Replacements in a nanobody designed against a putative endonuclease

The target is a putative endonuclease from Flavobacteriaceae.

Target sequence: MKTYYVYILKCSDGSYYTDFTSNLDAKIEVHQSGKRSDLYTFQRGPVQLVFSAEFNVPMFAIAAKKQIGRWSKAKKEALINGEFNFSVHS

Starting nanobody, numbered sequentially along the chain: QVKLEESGGGLVQAGGSLRLSCAASERTRSINAAAWFRQAPGAEREFVAVIFWNDGFTYYADSVKGRFTISRDNAKVTVYLQMNNLKREDTAVYFCAVGIPTSSGRRIRFILYWGQGTQVTVSS

Computed backbone of the complex, before any changes:
Amino acid sequence: MKTYYVYILKCSDGSYYTDFTSNLDAKIEVHQSGKRSDLYTFQRGPVQLVFSAEFNVPMFAIAAKKQIGRWSKAKKEALINGEFNFSVHS
Amino acid sequence: QVKLEESGGGLVQAGGSLRLSCAASERTRSINAAAWFRQAPGAEREFVAVIFWNDGFTYYADSVKGRFTISRDNAKVTVYLQMNNLKREDTAVYFCAVGIPTSSGRRIRFILYWGQGTQVTVSS
Repeated sequence: MKTYYVYILKCSDGSYYTDFTSNLDAKIEVHQSGKRSDLYTFQRGPVQLVFSAEFNVPMFAIAAKKQIGRWSKAKKEALINGEFNFSVHS
Repeated sequence: QVKLEESGGGLVQAGGSLRLSCAASERTRSINAAAWFRQAPGAEREFVAVIFWNDGFTYYADSVKGRFTISRDNAKVTVYLQMNNLKREDTAVYFCAVGIPTSSGRRIRFILYWGQGTQVTVSS
């Protein structure tokens, strides 16, 4: 069963970066390396993984990235601080 | 285990409309998102649409944009797919799926649960 992640990094400038991947650990190492000038996180390191959600279907992770990408900084912070659940119906 | 009950499938002429429903059991845990997938004979299951429960964000496959609308009823824990201007290529078994968390906090794992499917057949 293949695994897909949506994740949020907090950058050194306080900004947030959201993306999806099939290999979270490897992708975090790439962001932390500081070697990829084509990435948003370039020169914004060190980065901190502050949220991830794991799915067994890729389209859920892709859609989640698009959903989170439309959120304000404040809404991302509310999620990270536990002010609401990413899983919302209980 | 989550139980999903799909309904609303059937035979319809090209250009027509159908509304699919998917009801989650009343004892269903939190739902992150619900989606519709479809599978035509001899094909792989393909994504149709997803809705995220917390903010109502929707995302559609290109092949159905403008014709299909996914929606939810929070009180009934029910997901709908309104299908308009149906085409013969929309013929498939339609599956409801929901994402249910298996952990909590800032590193959350979700597992998808699937319905049994409902047949949609679009004729001439």

All structures and effects on binding described here come from computer predictions, not from measurements.

1. What does Y59H do in the nanobody's CDR2? Predicted affinity falls. Tyr59 lies against the target's Met59, Ala63 and Lys66, whereas histidine reaches only Lys66, and the binder's Asp55 loses its bonds to target Trp71 and Lys75. The smaller, more polar ring probably covers this helical patch less well, and the starting design remains the parent sequence.

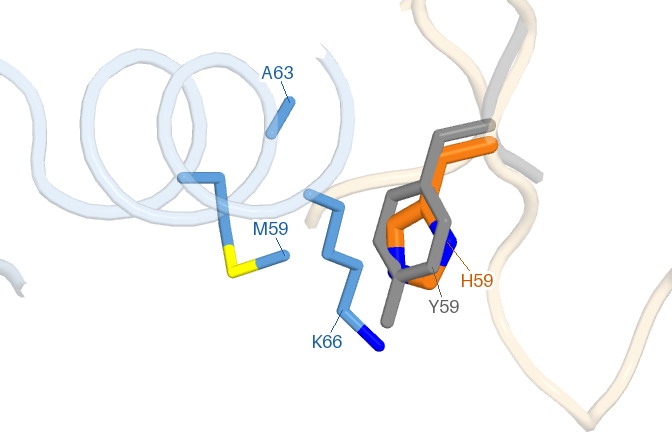
Y59H beside target Met59, Ala63 and Lys66, with the old side chain in gray, the new one in orange and target residues in blue. Dashes in these pictures mark polar contacts in a single prediction; some don't hold up in repeat predictions, and the text doesn't count them.

2. How does S30Y+F52Y fare? It is a poorer predicted binder and is dropped. In CDR1, Ser30's hydrogen bonds to target His89 give way to a backbone bond with target Ser87. In CDR2, Tyr52 keeps phenylalanine's contacts and adds a bond to the backbone of target Ala64. The disturbed CDR1 is the likelier cost, though neither replacement is tested alone.

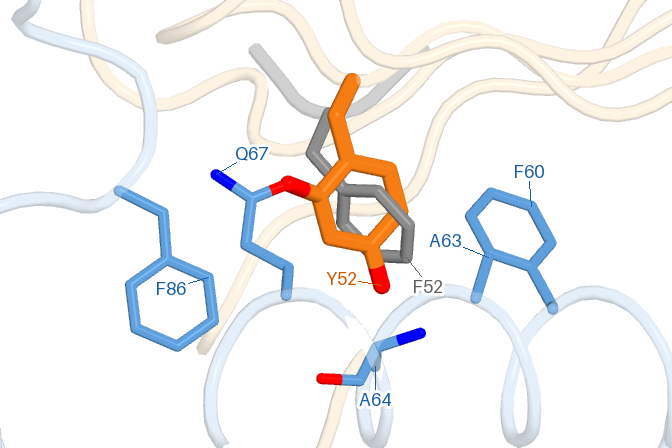
F52Y with target Phe60, Ala63, Ala64, Gln67 and Phe86.

3. What happens with N32H+F57H? Predicted affinity falls sharply, and the mutant is discarded. In the parent sequence, Asn32 bonds to the backbone of target Phe86, and Phe57 rests on target Lys66, Gln67 and Arg70. The mutant cannot be placed reliably on the target, so the loss cannot be traced to either histidine.

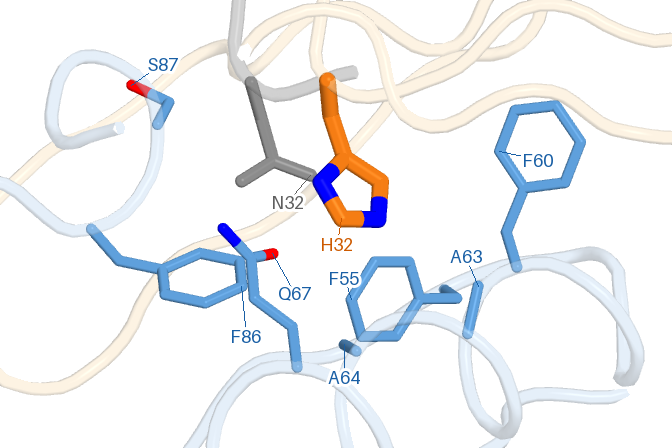
N32H with nearby target residues, including Phe55, Phe86 and Ser87.

4. What is the effect of R106N in CDR3? It is predicted to be beneficial and enters the parent sequence. Like arginine, Asn106 pairs with the backbone of target Ser52 and bonds to that of Ile80, but it also bonds to the target's Val50 backbone and nestles against Phe51 and Ile80. A short amide seems to suit this strand edge better than a long, flexible, charged chain.

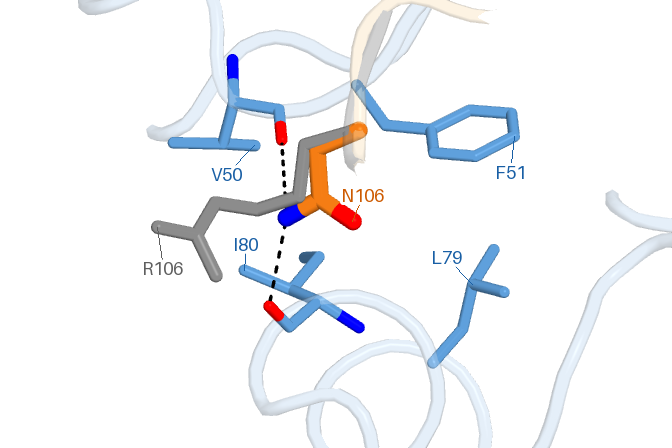
R106N among target Val50, Phe51, Leu79 and Ile80.

5. How does N54I+F110H compare? It is expected to be a stronger binder, and both replacements are carried forward. Ile54 in CDR2 trades hydrogen bonds with target Gln67 and Phe86 for nonpolar contact with target Phe84 and Val88. His110 in CDR3 loses contact with target Ala53 but stays against Phe55 and Phe86, adding bonds to Ser87 and the Glu54 backbone. Either the new packing or the new bonds could account for the gain.

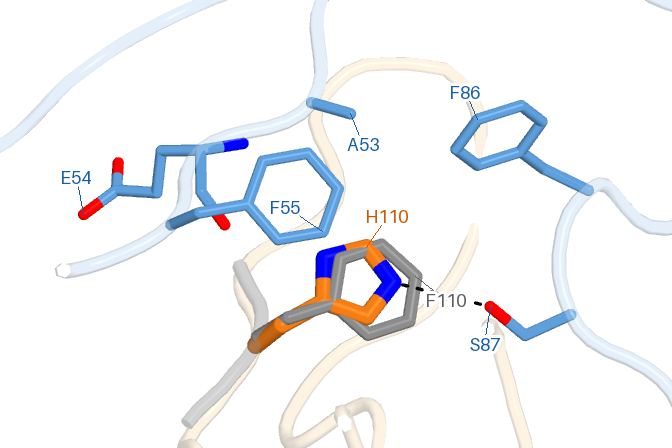
F110H with target Ala53, Glu54, Phe55, Phe86 and Ser87.

6. What comes of N32H+F52N? The mutant is inferior by the score and is set aside. His32 touches more of the target than asparagine does, and both new side chains bond to target Gln67. However, Asn52 gives up the ring's packing on target Ala63, Ala64 and Gln67, and the binder's Ile31 loses its backbone pairing with target Val88. The added polar contacts apparently do not make up for these losses.

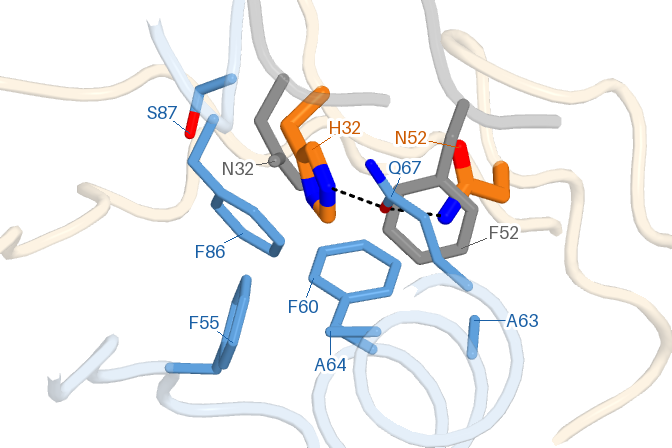
N32H and F52N near target Phe55, Ala63, Ala64, Gln67 and Phe86.

7. Does S30N change anything? Predicted affinity falls, so serine stays. Both side chains only graze the target around Val88 and His89, and their own contacts explain little. The cost may be indirect, since the neighboring Ile31 again loses its backbone pairing with target Val88.

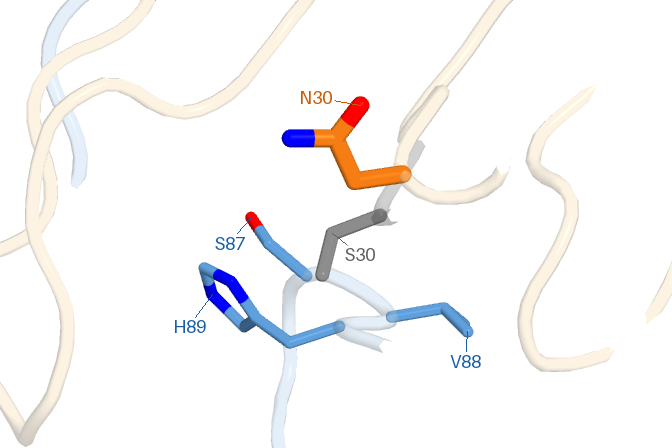
S30N beside target Ser87, Val88 and His89.

8. What does T28I+L112V bring? Predicted affinity rises, and this mutant becomes the parent sequence. Position 28 in CDR1 hardly meets the target with either side chain. Val112 in CDR3 loses leucine's contact with target Phe55, keeps Val57 and Phe60, and gains a backbone bond to Asn56, while the binder's Ala97 now meets Phe60. The shorter side chain may let CDR3 settle closer, although the two replacements are not separated.

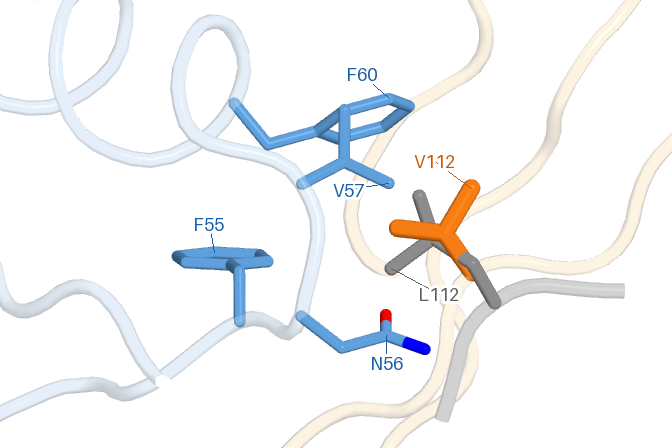
L112V with target Phe55, Asn56, Val57 and Phe60.

9. How does R29S+I108V turn out? It is predicted to be neutral, and the parent sequence is retained. Ser29 in CDR1 makes the same backbone bonds to target Ser90 as arginine. Val108 in CDR3 preserves both the packing on target Phe51 and Ala53 and the pairing with Ser52 and Glu54. These positions work partly through the main chain, which probably explains the tolerance.

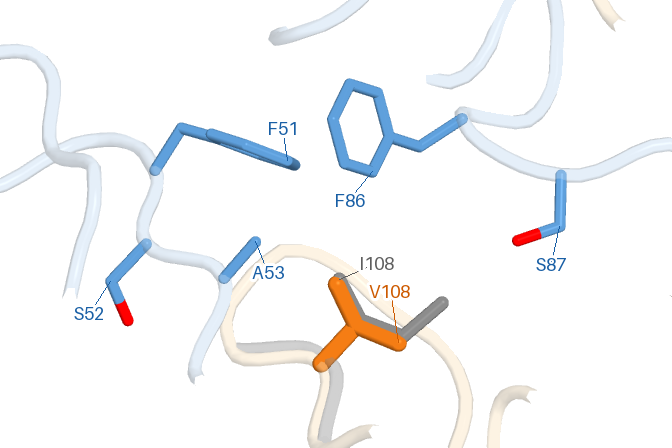
I108V near target Phe51, Ser52 and Ala53.

10. And I54L+I108Y? This is a far poorer predicted binder and is not kept. Leu54 adds target Trp71 to isoleucine's contacts, and Tyr108 reaches out to bond with target Asn85 and Phe86, while the binder's Asn106 stops packing on target Ile80. The contacts do not readily explain so large a drop. The bulky tyrosine may strain CDR3, but the leucine could also contribute.

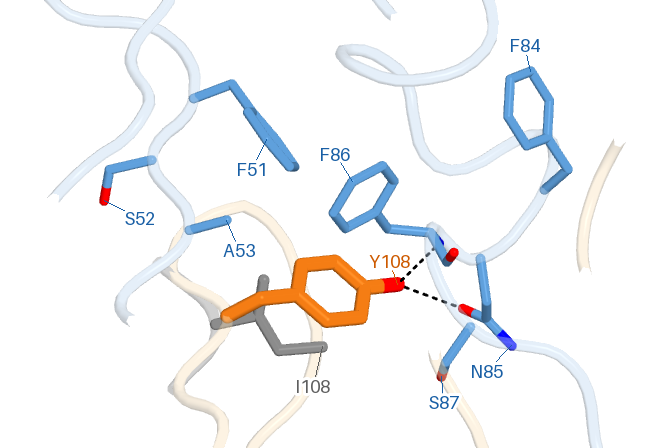
I108Y near target Phe51, Ala53, Asn85 and Phe86.

11. What does V50I+F52Y do in CDR2? Predicted affinity is essentially unchanged, and neither replacement is adopted. Ile50 reaches target Phe60, whereas valine only brushes Ala63. Tyr52 keeps the ring's packing and bonds to the backbone of target Phe60 and Ala64. Tyrosine thus seems acceptable here, which points toward S30Y as the liability in mutant 2, though the backgrounds differ.

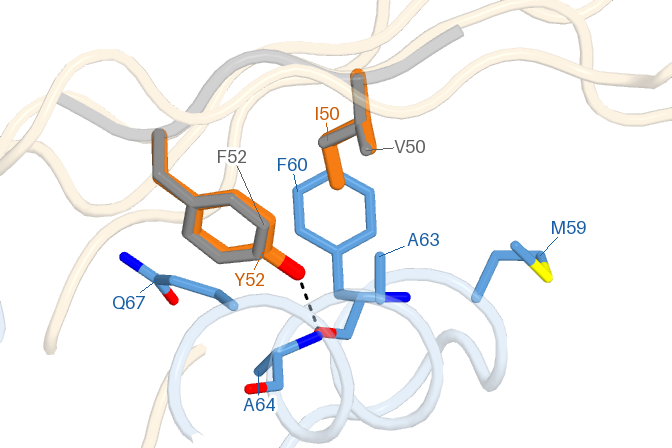
V50I and F52Y near target Phe60, Ala63, Ala64 and Gln67.

12. Where does F57Y+I111L stand? It is level with the parent sequence by the score and is left behind. Tyr57 lies on target Lys66, Gln67 and Arg70 just as phenylalanine does, so the ring appears to matter more than the hydroxyl. In CDR3, Leu111 exchanges a glancing contact with target Asn56 for packing on Met1.

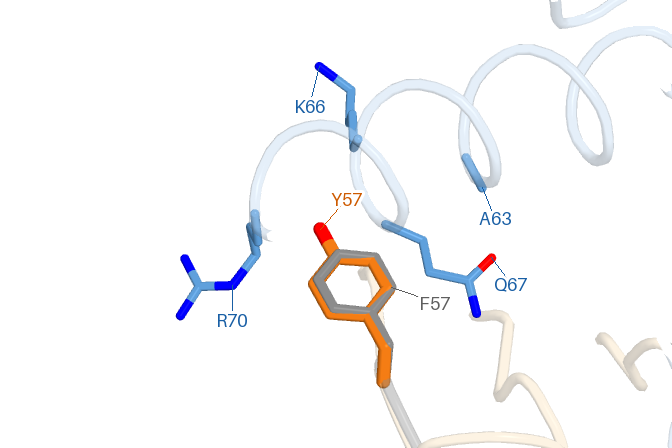
F57Y against target Ala63, Lys66, Gln67 and Arg70.

13. What follows from N32T+G99N? The pair is predicted to be neutral and is not taken forward. Thr32 still touches target Phe86 but loses the bond to its backbone and the contact with Phe55. Asn99 in CDR3 packs on target Phe55 and Phe60, where glycine offers almost nothing, while the binder's His110 and Val112 each lose a hydrogen bond. Gains and losses may cancel.

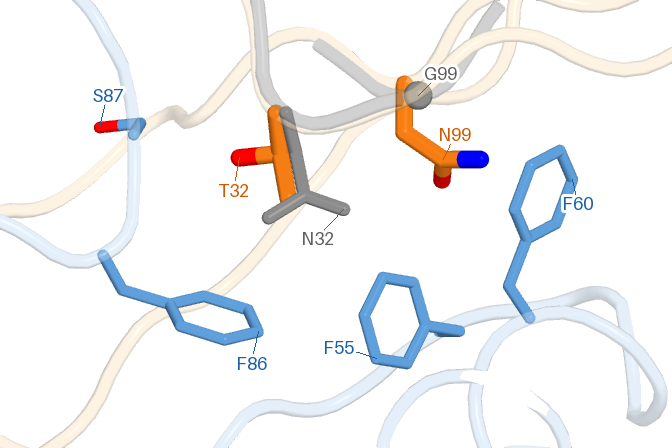
N32T and G99N with target Phe55, Phe60, Phe86 and Ser87.

14. How does Y59L+R107F perform? It is expected to bind about as well as the parent sequence, which stays in place. Leu59 keeps target Lys66 and swaps Met59 for Ala63. Phe107 in CDR3 extends arginine's contact with target Leu49 to Val50 and Phe51. Nonpolar leucine may suit position 59 better than histidine does, unless Phe107 is masking a loss.

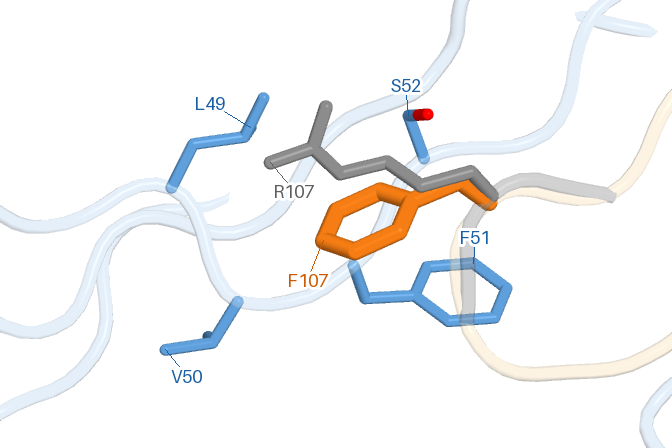
R107F along target Leu49, Val50, Phe51 and Ser52.

15. What is the result of I31S+R109K? It is predicted to be deleterious and is rejected. Lys109 rests on target Glu54 as arginine does, but Ser31 loses isoleucine's backbone pairing with target Val88. The binder's Arg29 also loses a backbone bond to target Ser90, and Ile54 leaves Val88. A loosened hold on the target's tail is the likelier cause.

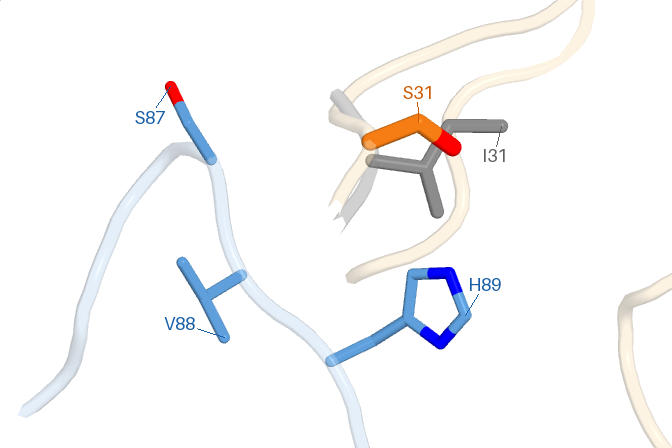
I31S beside target Ser87, Val88 and His89.

16. What about A34F+D55I? It is expected to be a much weaker binder and is dropped. In the parent sequence, Ala34 scarcely touches target Phe60, and Asp55 bonds to target Gln67 and Trp71. No dependable complex is predicted for the mutant. Isoleucine cannot make those side-chain bonds, and phenylalanine may crowd the nanobody's core, so either could be responsible.

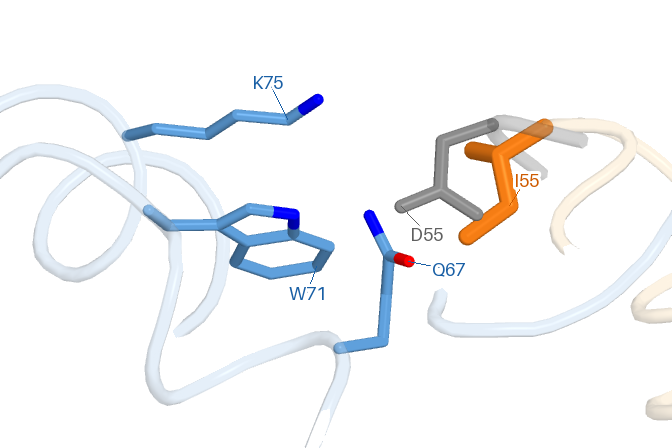
D55I with target Gln67, Trp71 and Lys75.

17. How does V98H in CDR3 fare? Predicted affinity falls steeply, so valine stays. Both residues make only marginal contact with target Phe60, leaving the drop unexplained by the interface. A larger, polar ring may disturb the base of the loop.

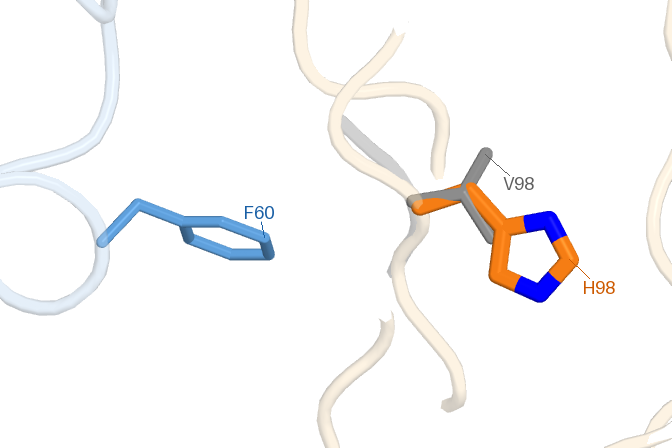
V98H near target Phe60.

The best design is mutant 8, which carries T28I+N54I+R106N+F110H+L112V and is a far better predicted binder than the starting nanobody, with a confidently modelled interface.

Its sequence is: QVKLEESGGGLVQAGGSLRLSCAASERIRSINAAAWFRQAPGAEREFVAVIFWIDGFTYYADSVKGRFTISRDNAKVTVYLQMNNLKREDTAVYFCAVGIPTSSGNRIRHIVYWGQGTQVTVSS

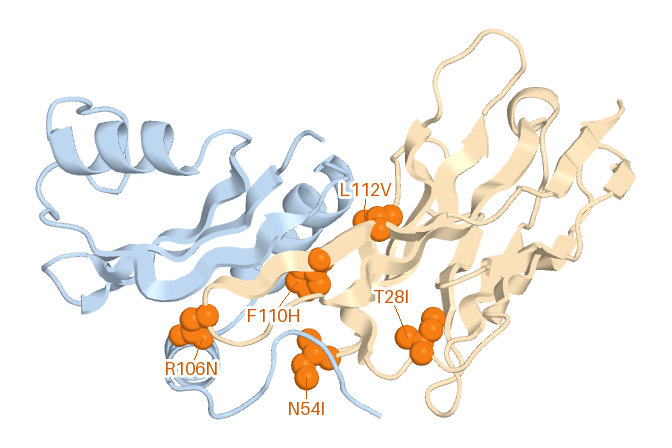
The final complex, with the target pale blue, the binder pale orange and side chains that differ from the start as orange spheres.

What does this target want from a binder? The predictions favor a CDR3 that pairs with the target's strand at Ser52 and Glu54. Asparagine at binder position 106 is the only gain shown by a single replacement. Around it, the favored pattern is isoleucine or valine at 108, histidine at 110 and valine at 112, the last two supported only as members of pairs.

On the target's helical face, the predictions favor nonpolar cover for Met59 and Phe60, supplied by the binder's Ala33, Ala35, Phe37, Phe47 and Val112. They also favor phenylalanine or tyrosine at binder positions 52 and 57, tyrosine or perhaps leucine at 59, and Asp55 as a partner for target Gln67 and Trp71. At the target's tail, they favor binder Ile54 against Phe84 and Val88, and a CDR1 that keeps Ser30, Ile31 and its backbone pairing.

They disfavor histidine at binder positions 59 and 98 and asparagine at 30. Tyr30, Ser31, His32, Phe34, Asn52, Leu54, Ile55, His57, Tyr108 and Lys109 in the binder appear only in losing pairs, so their individual costs are uncertain. Extra contacts alone often bring no predicted gain, especially when existing backbone pairing or aromatic packing is given up.